# Shaping a nanobody against the cyclase AcmA

The target is AcmA, an aklanonic acid methyl ester cyclase from Methylophilaceae. The site combines a stretch of strand, two helical patches and a loop. All structures and binding effects described here come from computation, and none has been measured.

Target sequence: MPTMENHKESVRKFYDAIWNNNEKSIIPELLSEDFVFRGSLGLVQRGHKGFAIYMDFVRSALANYRCEIVDMVAEGDKLYARMLYTGVHQGELFGYAPTHGKIKWDGVAVFTFENGKITELWVLGDVQNVIRQLSRYLD

Starting nanobody: EVQLVESGGGLVQPGGSLTLSCAASGFTDDDNIIAWYRQAPGKKRELVALIGRTGEEVYMDSVKGRFTISRDNAKNSVYLQMNSLRAEDTAVYYCAAAVFFFRFDSWGQGTLVTVSS

Modelled complex:
Amino acid sequence: MPTMENHKESVRKFYDAIWNNNEKSIIPELLSEDFVFRGSLGLVQRGHKGFAIYMDFVRSALANYRCEIVDMVAEGDKLYARMLYTGVHQGELFGYAPTHGKIKWDGVAVFTFENGKITELWVLGDVQNVIRQLSRYLD
Amino acid sequence: EVQLVESGGGLVQPGGSLTLSCAASGFTDDDNIIAWYRQAPGKKRELVALIGRTGEEVYMDSVKGRFTISRDNAKNSVYLQMNSLRAEDTAVYYCAAAVFFFRFDSWGQGTLVTVSS
């Protein structure tokens, strides 16, 4: 099978199973033990436990949190994805108390593969847009 | 435990400048996301600016181009340079830190900035 199709399938499963369906048991299948998540604003989460804790925070802040792949390109050991994120603001986020408003923002995710597993994920989200949406719900 | 102490607030005239300082202590080994928030009387708290672990800067639209956030990791300090101040910038300014993710768990006591002639 072409490596590009395997990488795309892994990324679809990463978002569909782990994020969208909260299937943490799949993490060891998709992510290497030394996996590094490099999030927006330079936040770093390491390993399976670190990433799972980050997932729990995101779900505590955003009800119905969903990651949608808009499109993606795979070449060599890299996959680049344009992402759309949505959720309902149910917990503290960026210092804002829950507004219960729906938020939606774009981002880019870059996956690095080694030996069929994801070893690094770099995410750059549109933080400015998130903050603008949260501030829009202010009284 | 993370502790944050703001200083530098005061009374300034419209068009003036002011520098706020945030002295941070108690971090457990890392850069953190540090932010300035403000709250005017009768208004909800709003983000003014933040600086990420790798130096990314984010500003609310109304202050962009007038305010500059910076950090000096050697001094464990974050600064907010406020230029071209306007009456609507009058607020109590708070320094806040996020150790994990985008949740700001530590807050200072605040410093008052009044822009008035």

Numbering runs sequentially along each chain, not by an antibody scheme. At the start, the binder's CDR1 and CDR2 meet target Leu41 to Leu43, and CDR2 also reaches the helix bearing Gln128 and Ile131. CDR3 lies between the target's helical Tyr54 and Phe57 and its loop around Phe94, which the framework also touches. Each trial modifies the running best, initially the starting design, and substitutions carry forward only when predicted binding improves.

## CDR3 and the helical patches

Trial 1. With T54D+V58Y+F101G, the binder is predicted to bind about as strongly as before. Binder Gly101 gives up the ring that rested on target Tyr54, and binder Tyr58 keeps target Gln128 but loses Ile131. Meanwhile, binder Asp54 settles against target Gly42, and binder Glu56 hydrogen-bonds to the backbone of target Leu41. These gains may offset the losses.

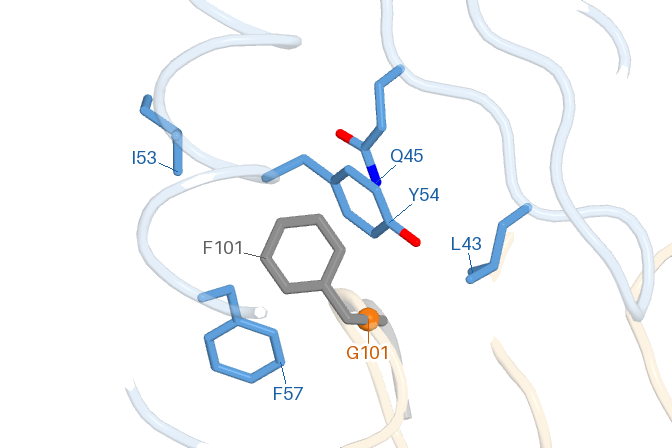
F101G, with the old side chain gray, the new residue orange, and target residues including Tyr54 and Phe57 blue. Throughout, dashed lines are the polar contacts of just the one model drawn; the text counts only contacts that most of the models share.

Trial 2. For V58T+F104H, predicted affinity worsens. Binder Thr58 loses target Ile131, while binder His104 exchanges packing against target Phe94 for a backbone hydrogen bond to Glu92. Both substitutions put a more polar group beside a hydrophobic partner, a plausible cost, though their effects cannot be separated.

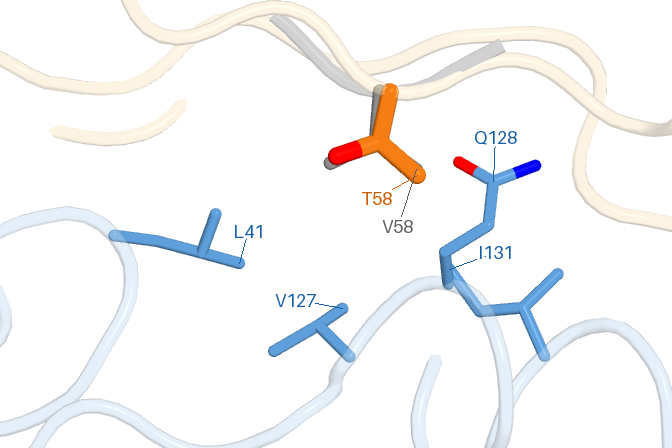
V58T beside target Leu41, Val127, Gln128 and Ile131.

Trial 3. Introducing F102L leaves predicted affinity essentially unchanged. Binder Leu102 no longer reaches target Leu93, but it keeps both the packing and the backbone hydrogen bond with Phe94. Binder Thr54 and Glu56 also gain polar contacts with target Arg38. A smaller hydrophobic side chain appears adequate here.

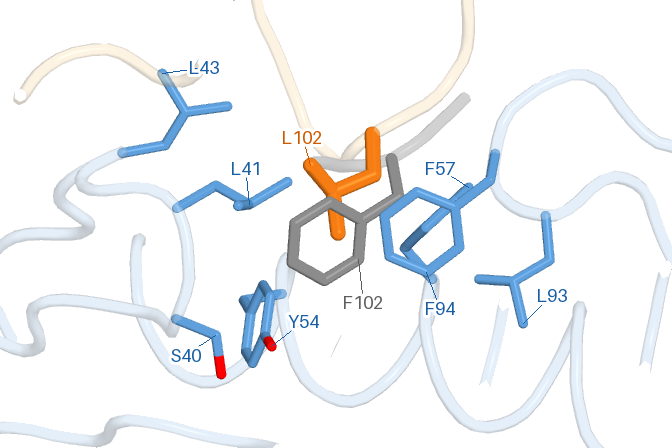
F102L among target residues including Leu93 and Phe94.

Trial 4. The E56A+F101Y variant does essentially nothing to modelled binding. Binder Ala56 only grazes target Leu41, where the longer glutamate made firm contact. Binder Tyr101 lies against target Leu43 and Phe94 instead of Tyr54, and forms a backbone hydrogen bond with Phe94. The exchange of partners seems roughly even.

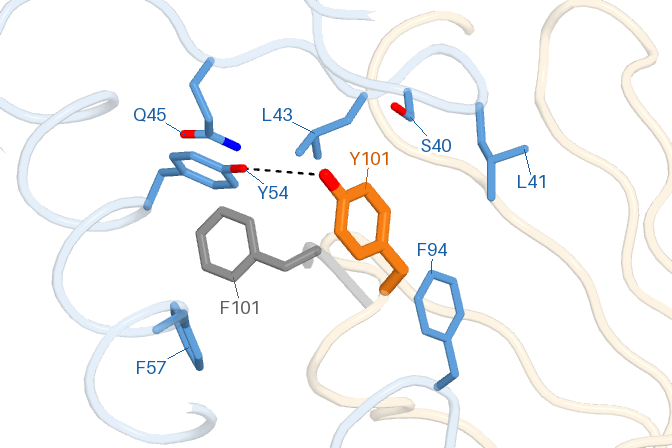
F101Y near target Leu43, Tyr54, Phe57 and Phe94.

Trial 5. With I33W+F101S+R103I, affinity is expected to fall sharply. Binder Ser101 touches target Phe57 instead of Tyr54, and binder Ile103 meets target Phe57 and Glu92. The bulky binder Trp33 reaches target Phe94 and Val127, while the framework loses packing against target Phe94 and Leu138 and a hydrogen bond to Tyr96. The combination may disturb how the whole binder sits.

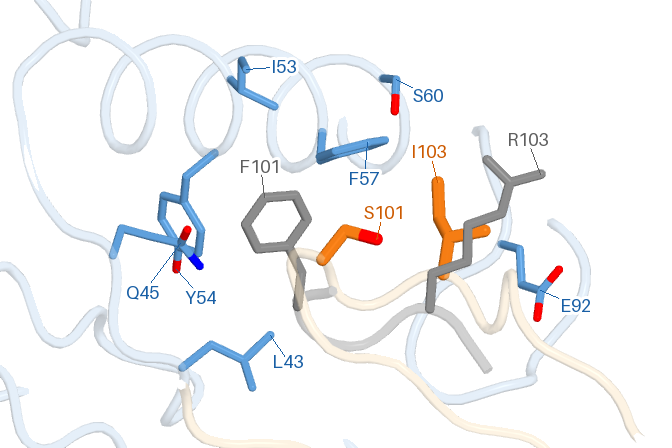
F101S+R103I with target Tyr54, Phe57 and Glu92.

## CDR2 and CDR3 along target Leu41 to Gln45

Trial 6. If the binder carries G52T, it is predicted to bind about as well as the running best. Binder Thr52 presses against target Leu41, but neighbouring binder Arg53 loses its backbone hydrogen bond to that leucine and its contact with target Gly42. Adding a side chain seems to buy one contact at the expense of others.

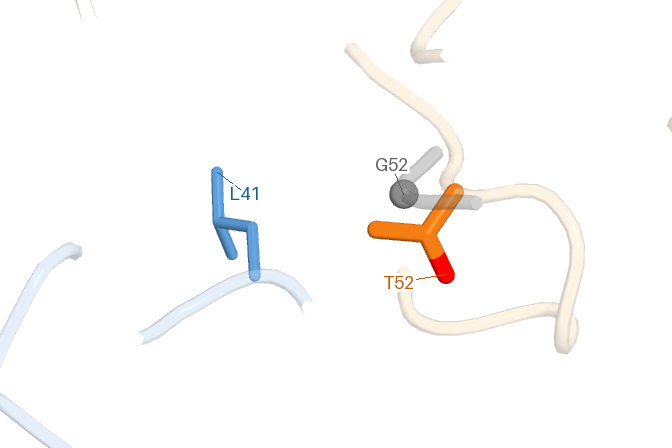
G52T beside target Leu41.

Trial 7. For F101L, computed affinity holds steady. Binder Leu101 keeps target Tyr54 and adds Leu43 and Phe57, while binder Phe102 loses target Leu93. This hydrophobic patch apparently accepts an aliphatic side chain, although touching more residues brings no clear benefit.

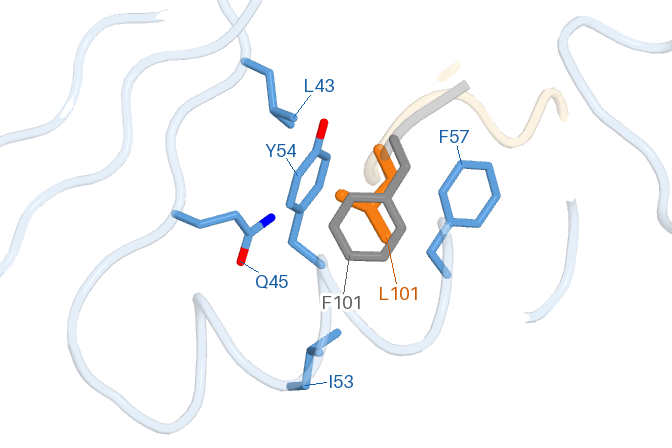
F101L among target Leu43, Tyr54 and Phe57.

Trial 8. Introducing T54S+V58I+F101Y increases predicted affinity, and this variant becomes the running best. Binder Ile58, one carbon larger than valine, adds target Val127 while keeping Gln128 and Ile131. Binder Tyr101 spreads across target Leu43, Gln45, Tyr54 and Phe57, hydrogen-bonding to Gln45. Binder Ser54 stays peripheral. Fuller packing is a likely explanation, but the same tyrosine sits differently in trial 4, so its contribution may depend on context.

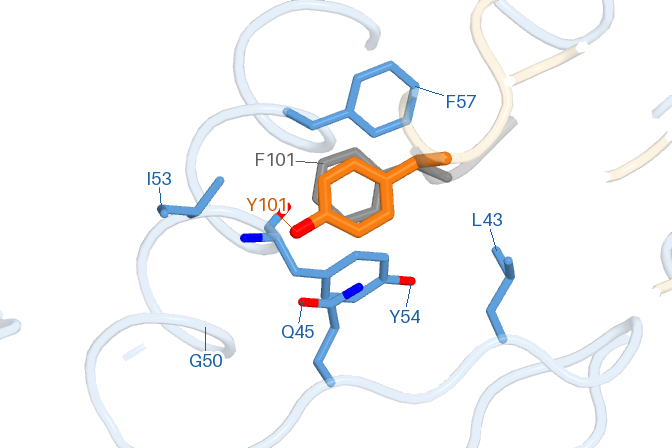
F101Y with target Leu43, Gln45, Tyr54 and Phe57.

Trial 9. Relative to the running best, D31M+G52Y+Y101V reduces modelled binding. Binder Val101 retains only target Leu43, apparently too short to span the patch. Binder Tyr52 hydrogen-bonds to the backbone of target Leu41, but binder Ile33, Arg53 and Glu56 all lose contacts with that residue. Either change could be costly. Binder position 31 has no lasting target contact before or after.

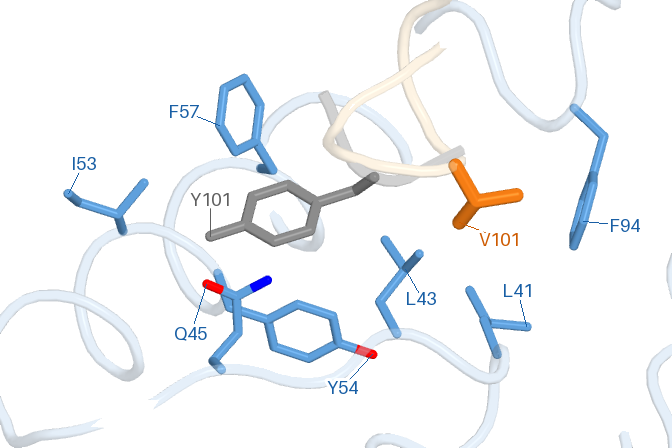
Y101V near target Leu43, Gln45, Tyr54 and Phe57.

Trial 10. With Y59F+F100R, affinity is expected to stay put. Binder position 59 bonds to target Gln128 through its backbone, which phenylalanine preserves. Binder Arg100 trades packing against target Ile53 and Phe57 for a backbone hydrogen bond to Gln45, which binder Tyr101 releases. Binder Arg53 also loses its bond to target Leu41. The contacts do not explain why these losses are tolerated.

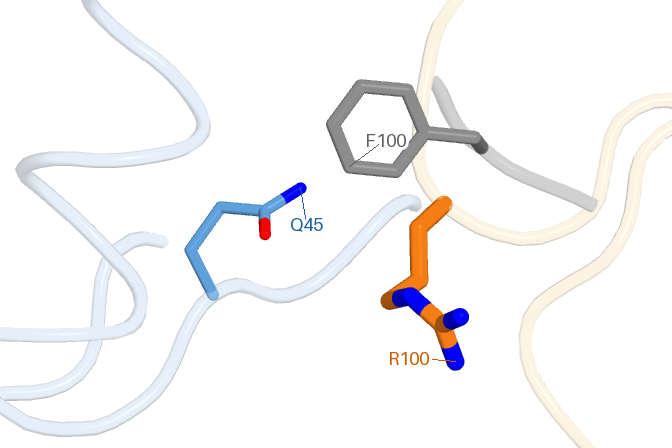
F100R beside target Gln45, with the old binder laid onto the new pose.

## The hydrophobic patches and the Phe94 loop

Trial 11. Given G52S+I58F, the binder is predicted to bind less strongly. Binder Phe58 touches the same target residues as isoleucine, and binder Ser52, like glycine, only brushes target Leu41. Nearby, however, binder Leu50 loses target Phe94, and binder Arg53 and Glu56 lose contacts with target Leu41. Extra bulk at either position may shift CDR2.

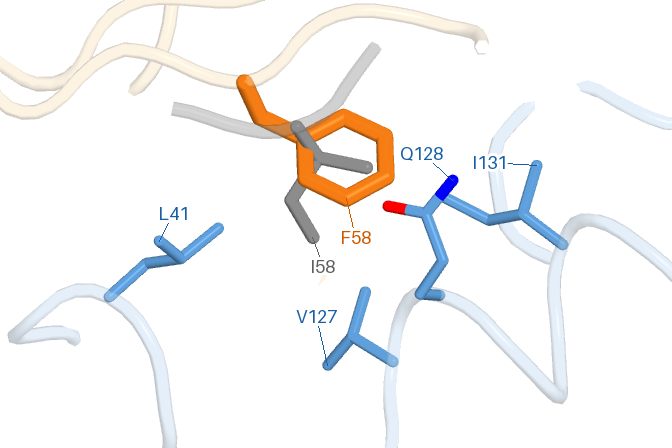
I58F beside target Leu41, Val127, Gln128 and Ile131.

Trial 12. For I33M+Y101F, predicted affinity improves, and both substitutions enter the running best. Binder position 101 returns to phenylalanine, giving up the hydrogen bond to target Gln45 but keeping its packing and adding target Ile53. Binder Met33 holds target Leu41 and releases Leu43. The hydroxyl thus seems dispensable on this largely nonpolar patch, though neither substitution can take sole credit.

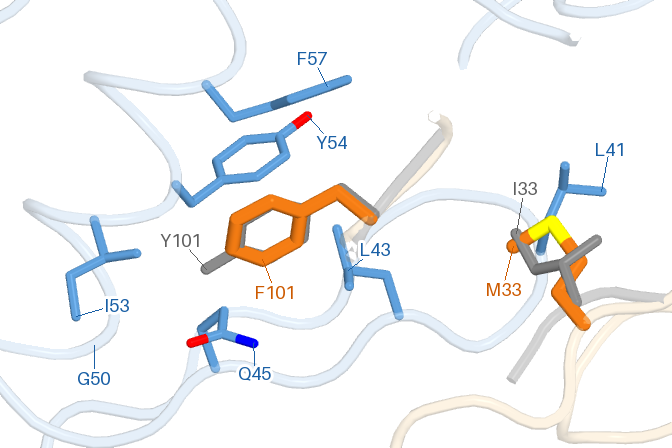
I33M+Y101F with target Leu41, Leu43, Gln45, Ile53, Tyr54 and Phe57.

Trial 13. Introducing E56V+R103Y+F104T greatly decreases predicted affinity. Binder Val56 cannot make glutamate's hydrogen bond to the backbone of target Gly42 and scarcely reaches Leu41. Binder Tyr103 keeps target Phe57 but loses Glu92. Binder Thr104 retains a backbone bond to target Glu92 but no longer covers Phe94 and Gly95. Loosening both regions together probably explains the large drop.

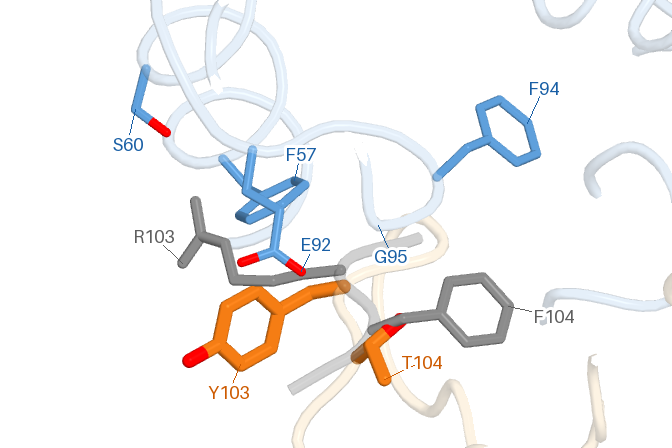
R103Y+F104T with target Phe57, Glu92, Phe94 and Gly95.

## Binder position 53 beside target Leu41

Trial 14. What R53H does to modelled binding is reduce it. Binder His53 loses the backbone hydrogen bond to target Leu41, binder Glu56 loses its bond to target Gly42, and binder Phe101 slips from target Gln45 and Ile53. Because losing the Leu41 bond is tolerated in trials 6 and 10, the wider disturbance is the likelier cause.

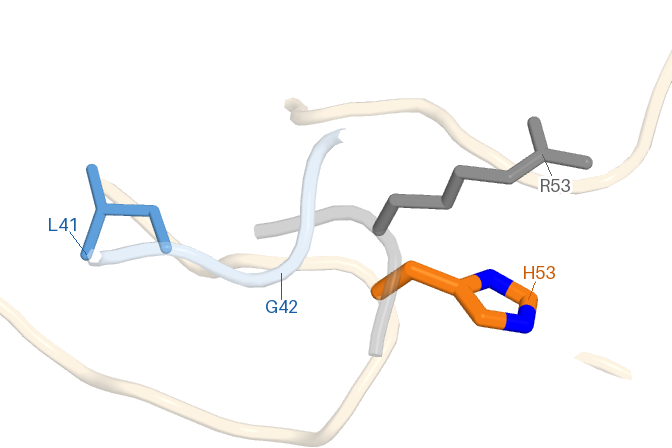
R53H beside target Leu41 and Gly42.

Trial 15. With R53I, affinity is expected to increase, and the substitution is kept. Binder Ile53 preserves the backbone bond to target Leu41 and nestles against Gly42 and Leu43, while binder Met60 gains target Ile131. A branched hydrophobic side chain appears to suit this nonpolar surface better than arginine or histidine.

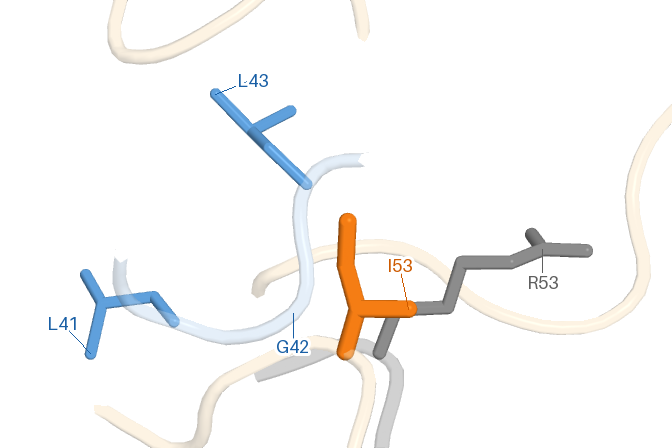
R53I beside target Leu41, Gly42 and Leu43.

## The whole interface

The best design overall carries I33M+R53I+T54S+V58I, with binder Phe101 as at the start. It is predicted to bind far better than the starting nanobody, and its interface is modelled with confidence.

Final sequence: EVQLVESGGGLVQPGGSLTLSCAASGFTDDDNMIAWYRQAPGKKRELVALIGISGEEIYMDSVKGRFTISRDNAKNSVYLQMNSLRAEDTAVYYCAAAVFFFRFDSWGQGTLVTVSS

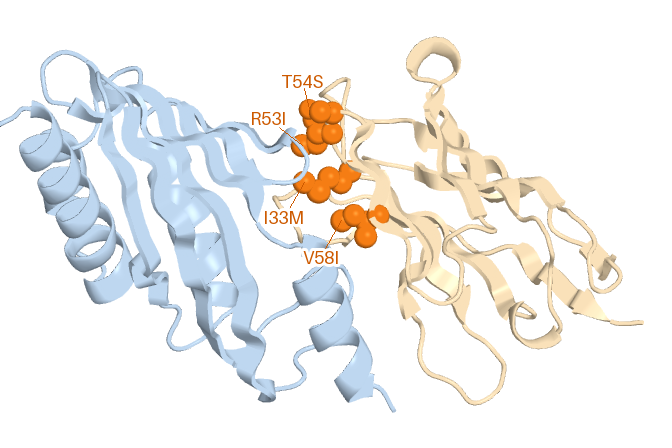
The final complex, with the target pale blue, the binder pale orange, and side chains that differ from the start as orange spheres.

The predictions favor hydrophobic side chains of fitting size, supported by backbone hydrogen bonds. Around target Leu41 to Leu43, the preferred binder has Met33, Leu50 and Ile53 for packing, with Glu56 bonding to the target backbone. Against target Val127 and Ile131, it has a medium aliphatic residue, Ile58.

In CDR3, the predictions favor phenylalanine at binder position 101, across the target's Tyr54 and Phe57 patch, and at position 104, over target Phe94 and Gly95. Leucine is tolerated at binder position 101 or 102 in the starting design. From the framework, binder Tyr37 and Leu47 hold the target loop and binder Asp61 forms a salt bridge with target Arg132, although no trial tests them.

The predictions disfavor histidine at binder position 53 and give no reason to replace binder Gly52, since every variant doing so loses the neighbouring backbone bond. They also caution against binder Trp33, Thr58, Phe58, Ser101, Val101 and polar replacements for Phe104, with less certainty because each appears only alongside other substitutions.